# Designing an antibody against a DUF551 domain-containing protein

Target, a DUF551 domain-containing protein from the Patescibacteria group: MIVPKINDWVAYRDRSDGPGKVVAVDKKKEMFTADFLTEPDYENPSVGSPERSGWLSFSEIEYIISEPKKIAELEKEYSNST

Starting antibody Fv, numbered sequentially along each chain: VH: QVQLQESGPGLVKPSETLSLTCTVSGGSISSGGFIGGWIRQPPGKGLEWIGSIRRHLPPKYNPSLKSRVTISVDTSKNQFSLKMNSMTAADTAVYYCARFGGRVYDGGTGTYRHPIEYWGQGTLVTVSS VL: QSALTQPPSVSGAPGQRVAISCTGSSANIGAGKSVHWYQQLPRTAPKLLIYGNSKRPSGVPDRFSGSQSGTSASLVITGLQPEDEADYFCQSYDSSPRADVFGTGTKVTVL

A model of the two together, with the target as the first chain:
């Protein structure tokens, strides 16, 4: 089971969502929250990327993104969006 | 306005590889929120999701097709593509490229799903023995 | 389950109400996965009709409505009109196998 750390970038399984930057971790409940790079909300177009998720299960993490070049690209995109 | 256009051959021989390209206009596929996909529909039948691709992540594929399918992106041309190996007569269908729309909260998982908002016009691919 | 089950056809006279069921399982609709609906007019690409179980995109008339309960969803068309004659597909996400899944499709005939 993958255990994320704050500031990790995760690929979340079973979703077409983009990568998410981990914001909070609850190790007891095995859950986390993250800011996802995604399309604006269909019902609330003013709510865009990134958007903070609710609590998500560790069990659906596909992998943690580890390539330094890809992390740098994601951090740049995240910073431009915030 | 986002628009999608499929291009590729309409006829493929059995056992050969299908190669289709989707050209996107009115929006950038380099955006972190872009999700593109491929759906097919055999004549007179229902819709089947083939796979989806999002920037920064590997493609996701229908498990029943995964061994034969590759989806890729060419950001310099604002295009994404489908390759499907080992075509048979059962693969004869209209192939649609698609862009998923804005997210919709998925109350059961604390996450969200994306409806398919933009569809290409479709291209018929016939596999002829 | 690899597909959501819909009746093959339903029919109604102009002005009447028709309903289209979309039956899933505990791995998709029953797990709370959202249902989207598409209208496919003859010889055209599908068009998004309903998203997130019950929401209408801009430009879709309010005579189209959607709902979800248990492992099933429903599309209702009231005030049926000749231009509503089309194929209708539901869509959800199946966690086993992990895939976007469509319904089997329903042809609506206007009598």
């Amino acid at each position: 089971m993958i255990v994320p750390k704050i500031n990790d970038w995760v690929a979340y399984r079973d979703r077409s969502d983009g990568p998410g930057k981990v914001v909070a971790v609850d190790k007891k409940k095995e859950m986390f929250t993250a800011d996802f790079l995604t399309e604006p909300d269909y019902e609330n177009p003013s709510v865009g990327s990134p958007e903070r998720s609710g609590w998500l299960s560790f069990s659906e993490i596909e992998y943690i993104i580890s390539e330094p070049k890809k992390i740098a690209e994601l951090e740049k995109e995240y910073s431009n969006s915030t | 306005q986002v628009q999608l256009q499929e291009s590729g051959p309409g006829l493929v021989k059995p056992s050969e590889t299908l190669s289709l390209t989707c050209t996107v206009s009115g929006g950038s596929i380099s955006s972190g929120g872009f999700i593109g996909g491929w759906i097919r529909q055999p004549p007179g039948k229902g819709l089947e999701w083939i796979g989806s691709i999002r920037r920064h992540l590997p493609p996701k594929y229908n498990p029943s097709l995964k061994s034969r399918v590759t989806i890729s992106v060419d950001t310099s041309k604002n295009q994404f593509s489908l390759k499907m190996n080992s075509m048979t007569a059962a693969d004869t269908a209209v192939y649609y490229c698609a862009r998923f729309g804005g997210r919709v909260y998925d109350g059961g998982t604390g996450t969200y799903r994306h409806p398919i908002e933009y569809w290409g016009q479709g291209t018929l691919v016939t596999v002829s023995s | 389950q690899s597909a959501l089950t819909q009746p093959p056809s339903v029919s109604g006279a102009p002005g009447q109400r028709v309903a289209i069921s979309c039956t899933g399982s505990s791995a998709n609709i029953g797990a709370g996965k959202s249902v989207h609906w598409y209208q496919q007019l003859p010889r055209t690409a599908p068009k998004l009709l309903i998203y997130g179980n019950s929401k209408r995109p801009s430009g879709v008339p309010d005579r189209f409505s959607g709902s979800q309960s248990g492992t099933s969803a429903s599309l209702v068309i009231t005030g049926l009109q000749p231009e509503d004659e089309a194929d209708y597909f539901c869509q959800s996400y199946d966690s086993s196998p992990r895939a976007d899944v469509f319904g089997t499709g329903t042809k609506v005939t206007v009598l």

All structures and mutation effects here are computed, and none comes from an experiment.

## Step 1: heavy p.Gly32Pro and heavy p.Leu57Lys

Problem: Is it correct to say that this variant, altered in CDR-H1 and CDR-H2, is predicted to outperform the starting design?

Solution: Incorrect; it underperforms in the prediction. Neither design can be placed reliably on the target, so contacts cannot explain the difference. The starting design remains the current lead.

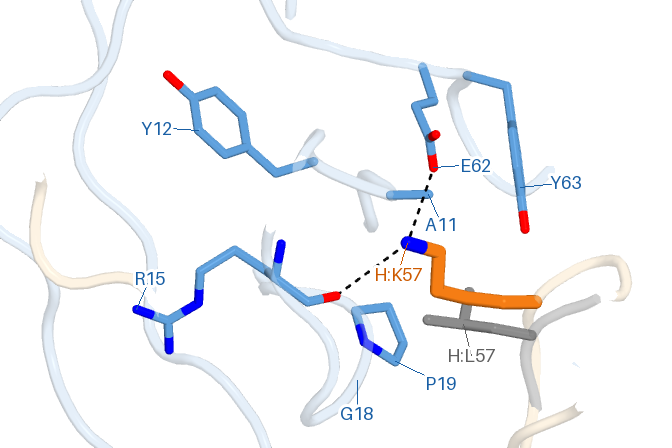
Heavy p.Leu57Lys near target Pro19, Glu62 and Tyr63, with the old side chain gray, the new one orange and target residues blue. Here and below, any dashes link polar atoms that lie close in one sampled model; some don't hold up in repeat predictions, and the text doesn't count them.

## Step 2: heavy p.His56Phe and heavy p.Phe100Tyr

Problem: Comment on whether these CDR-H2 and CDR-H3 mutations favour or disfavour binding.

Solution: They favour predicted binding, and both are kept. A credible binding mode appears, with heavy Phe56 against target Pro19, Lys70, Glu73 and Leu74. Its ring plausibly suits the proline, the leucine and the nonpolar stems of the charged residues. Heavy Tyr100 makes no lasting contact, though an indirect contribution remains possible.

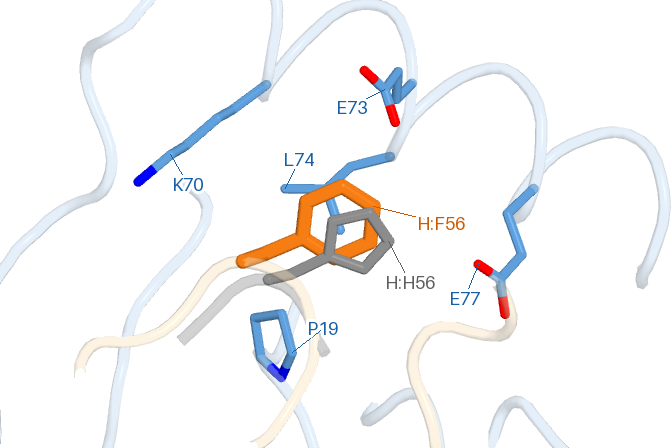
Heavy p.His56Phe with target Pro19, Lys70, Glu73 and Leu74.

## Step 3: heavy p.Gly32Ala and heavy p.Glu117Asp

Problem: Frankly, are these CDR-H1 and CDR-H3 mutations bad news for binding?

Solution: No, the predicted news is neutral. Heavy Ala32 retains the glycine's backbone hydrogen bond to target Glu77 and adds contact with target Leu37. Heavy Asp117, like the glutamate, touches and hydrogen-bonds to target Tyr42. These conservative changes seem tolerated, but neither is kept.

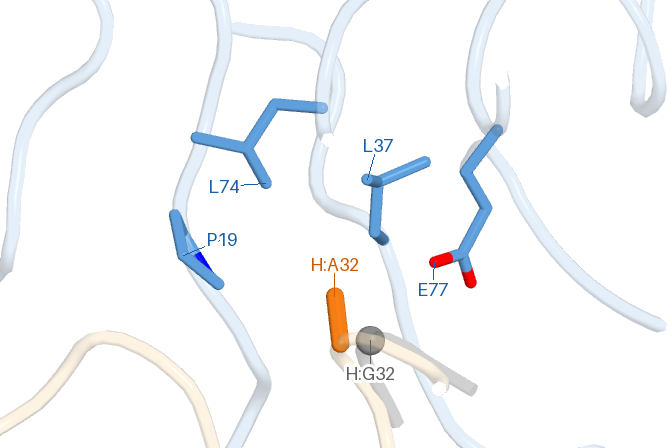
Heavy p.Gly32Ala with target Leu37 and Glu77.

## Step 4: heavy p.Gly33Arg and heavy p.Ile35Lys

Problem: True or false: this CDR-H1 variant would outperform the current lead.

Solution: True, it is predicted to bind better, and it becomes the current lead. Heavy Gly33 only grazes the target, whereas arginine lies along target Leu37, Thr38, Glu39 and Ser49. It hydrogen-bonds to target Ser81 and the Thr38 and Ser49 backbones, and forms a salt bridge with target Glu77. Length and positive charge probably suit this acidic region. Heavy Lys35, like the isoleucine, only brushes target Ser16, though its share is not isolated.

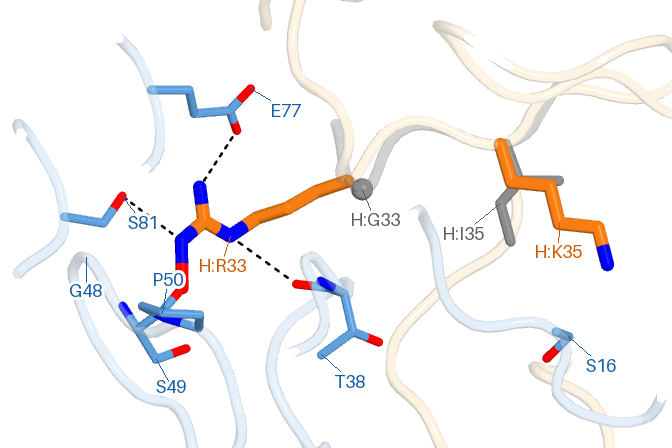
Heavy p.Gly33Arg and p.Ile35Lys with target Ser16, Thr38, Ser49, Glu77 and Ser81.

## Step 5: heavy p.Gly32Leu and light p.Tyr51Trp

Problem: Could you say whether these CDR-H1 and framework mutations are likely to hurt the interaction?

Solution: Yes, they are predicted to hurt it badly. Heavy Leu32 meets target Leu74 and Glu77, but the backbone hydrogen bond to Glu77 disappears, as does the neighbouring bond from heavy Ser31. Light Trp51 extends the tyrosine's contact with target Tyr42 to Glu43. Since alanine seems tolerated at heavy position 32, leucine may be too bulky, although the tryptophan could also be responsible. Both are dropped.

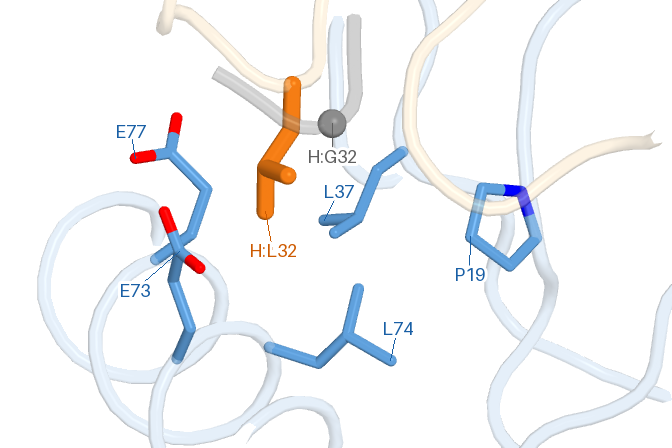
Heavy p.Gly32Leu with target Leu74 and Glu77.

## Step 6: heavy p.Arg33Thr and heavy p.His114Arg

Problem: Would these CDR-H1 and CDR-H3 mutations strengthen the binder's grip?

Solution: No, the modelled grip weakens greatly. Heavy Thr33 hydrogen-bonds to target Glu39 but lacks the arginine's links to target Ser49, Glu77 and Ser81, probably because it is too short. Heavy Arg114 trades hydrogen bonds with target Ser16 and Thr38 for a salt bridge to Glu39. The current lead stands.

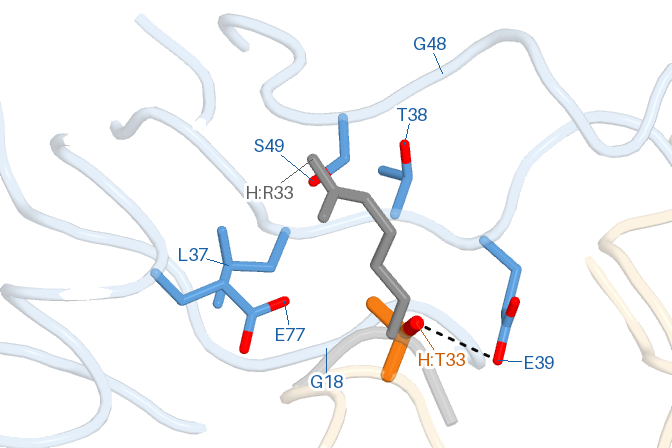
Heavy p.Arg33Thr with target Thr38, Glu39, Ser49 and Glu77.

## Step 7: heavy p.Gly110Tyr and heavy p.Tyr112Gly

Problem: Is it correct to say that this CDR-H3 variant is expected to outperform the current lead?

Solution: Incorrect; it is expected to underperform and is set aside. Heavy position 110, previously without a stable contact, now rests against target Glu51. Heavy position 112 goes from skimming target Ser16 to a backbone hydrogen bond with it. These gains do not explain the decline; moving a glycine may alter the loop's preferred shape.

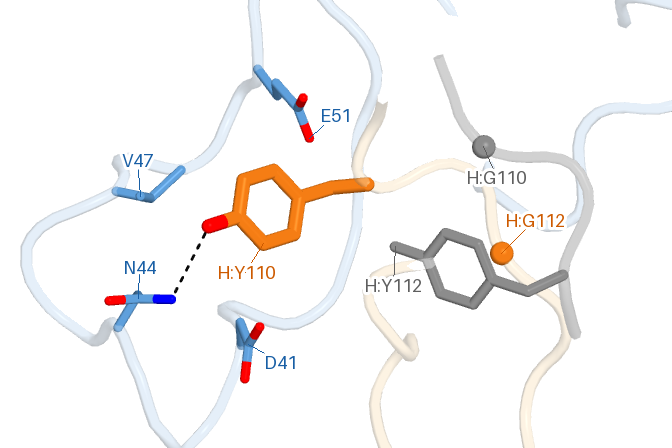
Heavy p.Gly110Tyr and p.Tyr112Gly near target Val47 and Glu51, with the old binder laid onto the new pose.

## Step 8: heavy p.Arg54Ser and heavy p.Pro115Gly

Problem: Comment on whether these CDR-H2 and CDR-H3 mutations favour or disfavour binding.

Solution: They disfavour predicted binding and are dropped. Heavy Ser54 retains the arginine's hydrogen bond to the target Ser16 backbone, but loses the bond to the Asp17 backbone and the contact with Gly18. Heavy Gly115 gives up the proline's contact with target Tyr42. Losing that ring may both remove nonpolar surface and loosen CDR-H3.

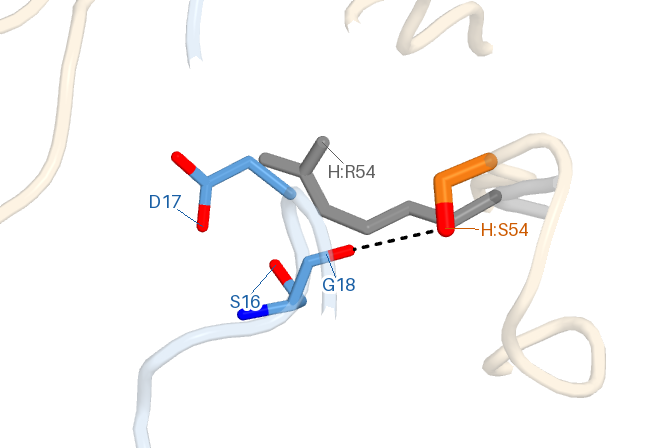
Heavy p.Arg54Ser with target Ser16, Asp17 and Gly18.

## Step 9: heavy p.Arg54Glu and heavy p.Phe56Ile

Problem: Frankly, are these CDR-H2 mutations bad news for binding?

Solution: Yes, predicted binding suffers severely. Heavy Glu54 loses the arginine's hydrogen bonds to the target Ser16 and Asp17 backbones, and its negative charge may be unwelcome near that aspartate. Heavy Ile56 still meets target Lys70 and Leu74 but misses Glu73, perhaps fitting less well than a flat ring. Neither is kept.

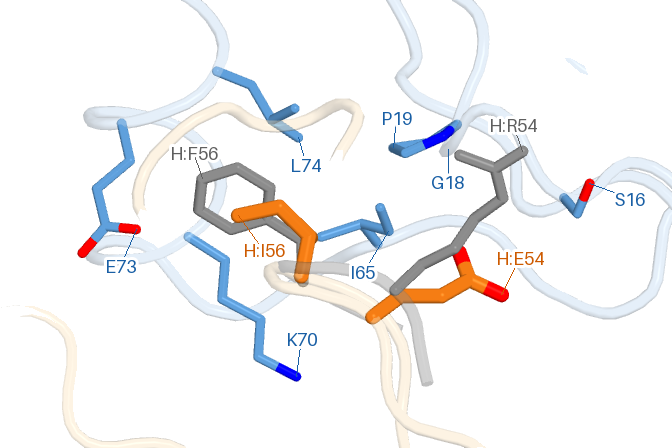
Heavy p.Phe56Ile and p.Arg54Glu with target Ser16, Gly18, Lys70, Glu73 and Leu74.

## Step 10: heavy p.Phe56Met and heavy p.Thr109Phe

Problem: True or false: this variant, altered in CDR-H2 and CDR-H3, would outperform the current lead.

Solution: False, it is predicted to fall far short and is discarded. Heavy Met56 still touches target Lys70, Glu73 and Leu74, but loses the backbone hydrogen bond to Lys70. A flexible chain may seat the loop less firmly than phenylalanine. Heavy Phe109, replacing a threonine with no lasting contact, only grazes target Trp55.

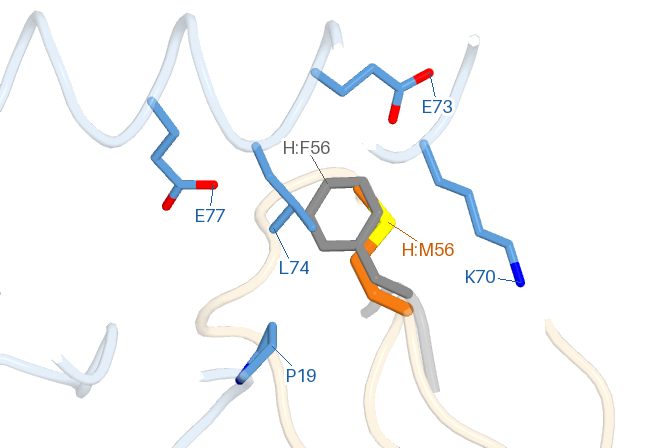
Heavy p.Phe56Met with target Lys70, Glu73 and Leu74.

## Step 11: heavy p.Arg33Tyr and heavy p.Thr109Phe

Problem: Could you say whether these CDR-H1 and CDR-H3 mutations are likely to hurt the interaction?

Solution: Yes, the prediction is that they hurt it. Heavy Tyr33 covers much the same surface as arginine and keeps the hydrogen bond to target Ser81. However, it loses the salt bridge to target Glu77 and the bonds to the Thr38 and Ser49 backbones, suggesting that bulk cannot replace arginine's polar tip. Heavy Phe109 now settles against target Trp55 and Leu56, but the pair is not kept.

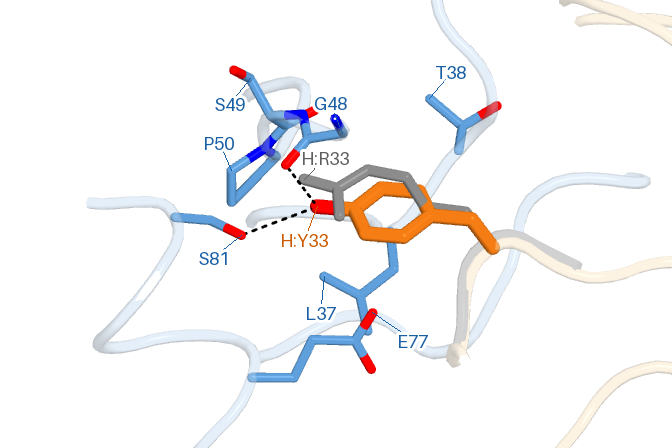
Heavy p.Arg33Tyr with target Thr38, Ser49, Glu77 and Ser81.

## Step 12: heavy p.Arg54Asn and heavy p.His114Ala

Problem: Would these CDR-H2 and CDR-H3 mutations strengthen the binder's grip?

Solution: No, predicted binding stays roughly where it is, as does the current lead. Heavy Asn54 gives up hydrogen bonds to the target Ser16 and Asp17 backbones, and heavy Ala114 those to target Ser16 and Thr38. The contacts do not explain why this costs so little. Both original side chains appear dispensable, so the declines in steps 6, 8 and 9 probably reflect the particular replacements or their partner mutations.

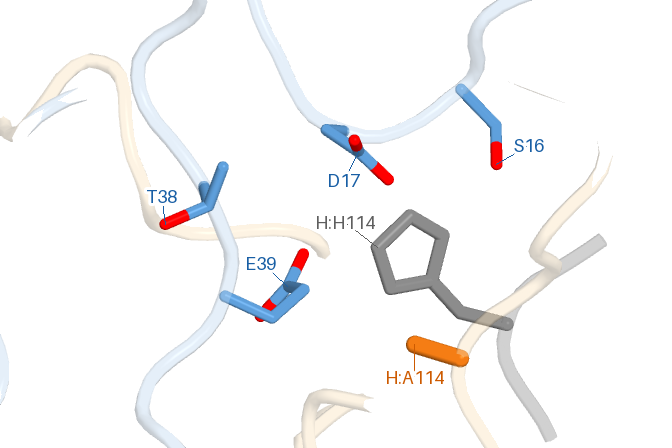
Heavy p.His114Ala with target Ser16, Asp17, Thr38 and Glu39.

## Step 13: heavy p.Lys60Asn and heavy p.Arg99Tyr

Problem: Is it correct to say that this variant, altered in CDR-H2 and CDR-H3, is predicted to outperform the current lead?

Solution: Incorrect; its predicted binding is weaker, and it is dropped. Heavy Lys60 forms a salt bridge with target Glu62, and heavy Arg99 with target Glu39. Their neutral replacements lose both and make little or no contact. Charge pairing probably matters at one or both sites.

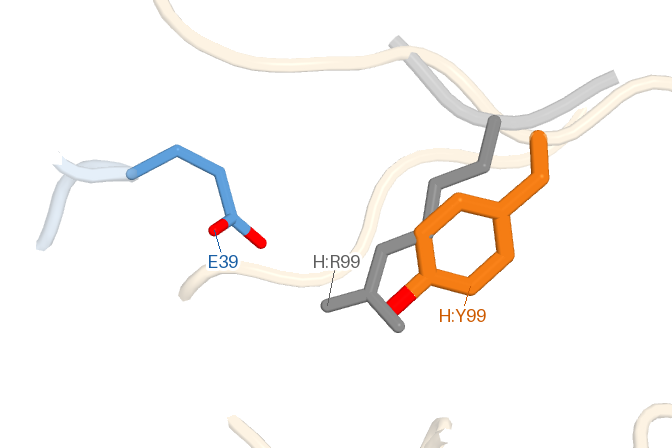
Heavy p.Arg99Tyr with target Glu39.

## Step 14: heavy p.Phe56Asp and heavy p.Arg103His

Problem: Comment on whether these CDR-H2 and CDR-H3 mutations favour or disfavour binding.

Solution: They strongly disfavour predicted binding and are discarded. The variant has no dependable placement, so its contacts are unknown. Aspartate plausibly suits the surface around target Leu74 and Glu73 poorly, while mostly neutral histidine is unlikely to reproduce heavy Arg103's salt bridge to target Glu51.

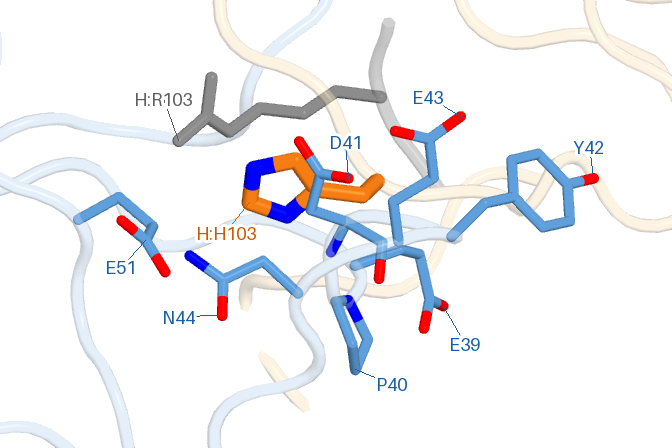
Heavy p.Arg103His near target Pro40 and Glu51, with the variant laid onto the earlier design's pose.

## Step 15: heavy p.Leu57Arg and heavy p.Gly101Pro

Problem: Frankly, are these CDR-H2 and CDR-H3 mutations bad news for binding?

Solution: Yes, predicted binding suffers greatly, and again the complex cannot be modelled reliably. In the current lead, which stands, heavy Leu57 nestles against target Pro19, Tyr63 and Ile65. This nonpolar patch may reject charge, consistent with lysine in step 1. Heavy Gly101 only skims target Glu39 and Tyr42, but proline could distort its loop.

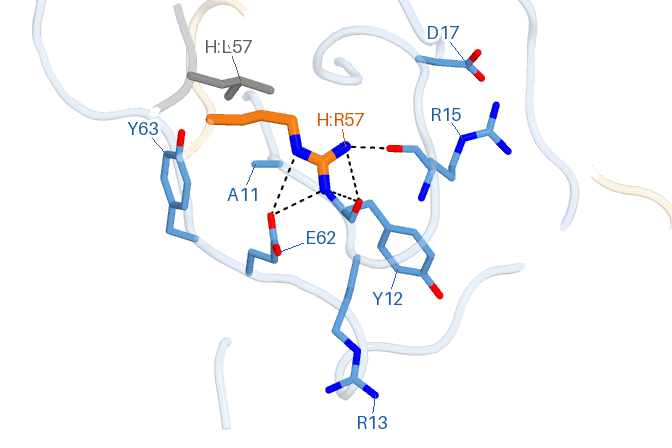
Heavy p.Leu57Arg near target Ala11, Glu62 and Tyr63.

## Step 16: heavy p.Pro58Ile and light p.Lys55Arg

Problem: True or false: this variant, altered in CDR-H2 and CDR-L2, would outperform the current lead.

Solution: True, it is predicted to bind better and becomes the current lead. Heavy Ile58 preserves the contact with target Tyr63 and adds a backbone hydrogen bond to it, plausibly using the amide hydrogen that proline lacks. Light Arg55 forms a salt bridge with target Glu43, which the lysine hardly reaches. Either or both may drive the gain.

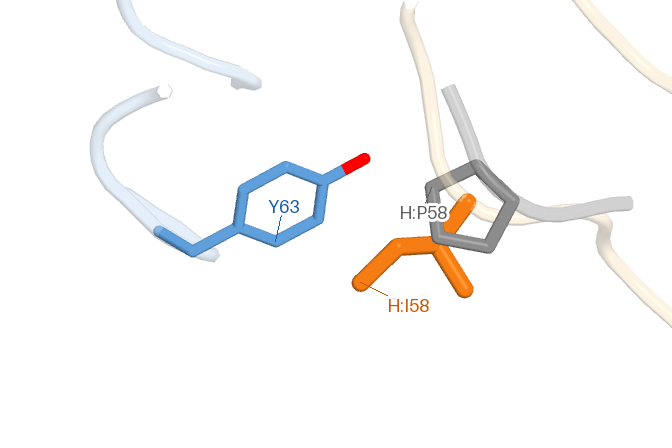
Heavy p.Pro58Ile with target Tyr63.

## Step 17: heavy p.Lys35Ser and heavy p.Arg103Val

Problem: Could you say whether these CDR-H1 and CDR-H3 mutations are likely to hurt the interaction?

Solution: Yes, they are expected to hurt it, and neither is kept. Heavy Lys35 hydrogen-bonds to target Ser16 in the current lead, and serine loses that link. Heavy Val103 still touches target Thr38 but lacks the salt bridge to Glu51 and the backbone bond to Pro40. Both replacements may be too short for these polar roles.

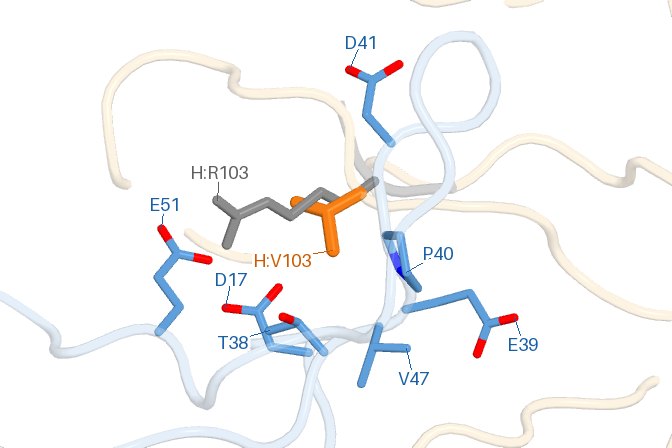
Heavy p.Arg103Val with target Thr38, Pro40 and Glu51.

## Step 18: heavy p.Gly102Trp and heavy p.Arg103Leu

Problem: Would these CDR-H3 mutations strengthen the binder's grip?

Solution: No, they weaken the modelled grip and are dropped. Heavy Trp102 lies against target Pro40 and Asp41 and hydrogen-bonds to the Pro40 backbone, where glycine makes only glancing contact. Heavy Leu103, however, loses the arginine's links to target Thr38, Pro40 and Glu51. As in step 17, heavy Val104 and Pro115 lose contact with target Tyr42, suggesting that the arginine helps position the loop.

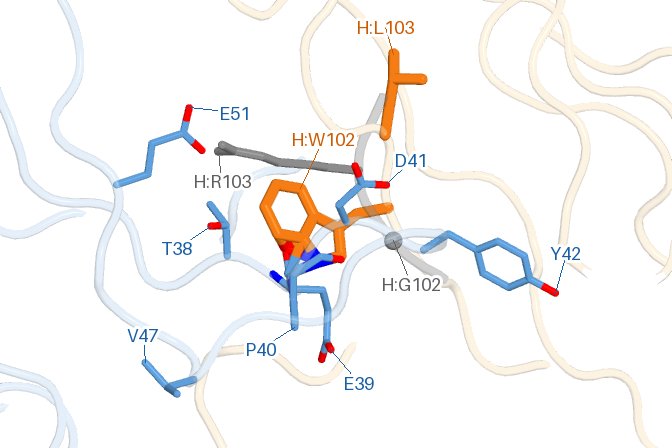
Heavy p.Arg103Leu and p.Gly102Trp with target Thr38, Pro40, Asp41 and Glu51.

## The resulting design

The best design comes from step 16 and carries heavy p.Gly33Arg, p.Ile35Lys, p.His56Phe, p.Pro58Ile and p.Phe100Tyr, plus light p.Lys55Arg. It is predicted to bind far better than the start, with a confidently modelled interface.

Final sequence: VH: QVQLQESGPGLVKPSETLSLTCTVSGGSISSGRFKGGWIRQPPGKGLEWIGSIRRFLIPKYNPSLKSRVTISVDTSKNQFSLKMNSMTAADTAVYYCARYGGRVYDGGTGTYRHPIEYWGQGTLVTVSS VL: QSALTQPPSVSGAPGQRVAISCTGSSANIGAGKSVHWYQQLPRTAPKLLIYGNSRRPSGVPDRFSGSQSGTSASLVITGLQPEDEADYFCQSYDSSPRADVFGTGTKVTVL

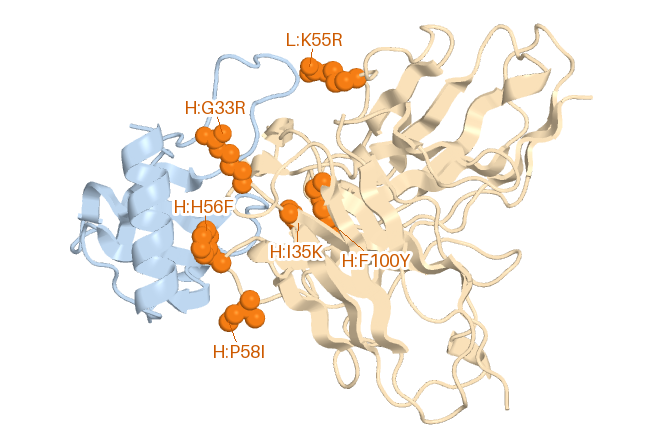
The whole final complex, with the target pale blue, the binder pale orange and side chains that differ from the start as orange spheres.

## What this target wants from a binder

The predictions favour a nonpolar anchor in CDR-H2: an aromatic heavy Phe56 against target Pro19, Lys70, Glu73 and Leu74, with heavy Leu57 against target Pro19, Tyr63 and Ile65. Beside them, heavy Ile58 offers a backbone hydrogen bond to target Tyr63.

They also favour long, positive side chains facing the target's acids: heavy Lys60 at Glu62, heavy Arg99 at Glu39, heavy Arg103 at Glu51 and light Arg55 at Glu43. Arginine is preferred at heavy position 33 too, although in the final model it engages target Leu37, Thr38 and Ser49 without the earlier Glu77 salt bridge. A small residue at heavy position 32 preserves the backbone bond to target Glu77, while heavy Val104, Pro115 and Glu117 and light Tyr51 gather around target Tyr42.

The predictions discourage charge at heavy positions 56 and 57, bulk at heavy position 32, an acid at heavy position 54, and neutral replacements for heavy Arg33 or Arg103. Because the mutations come in pairs, each preference is an inference, and added contacts alone do not guarantee better predicted binding.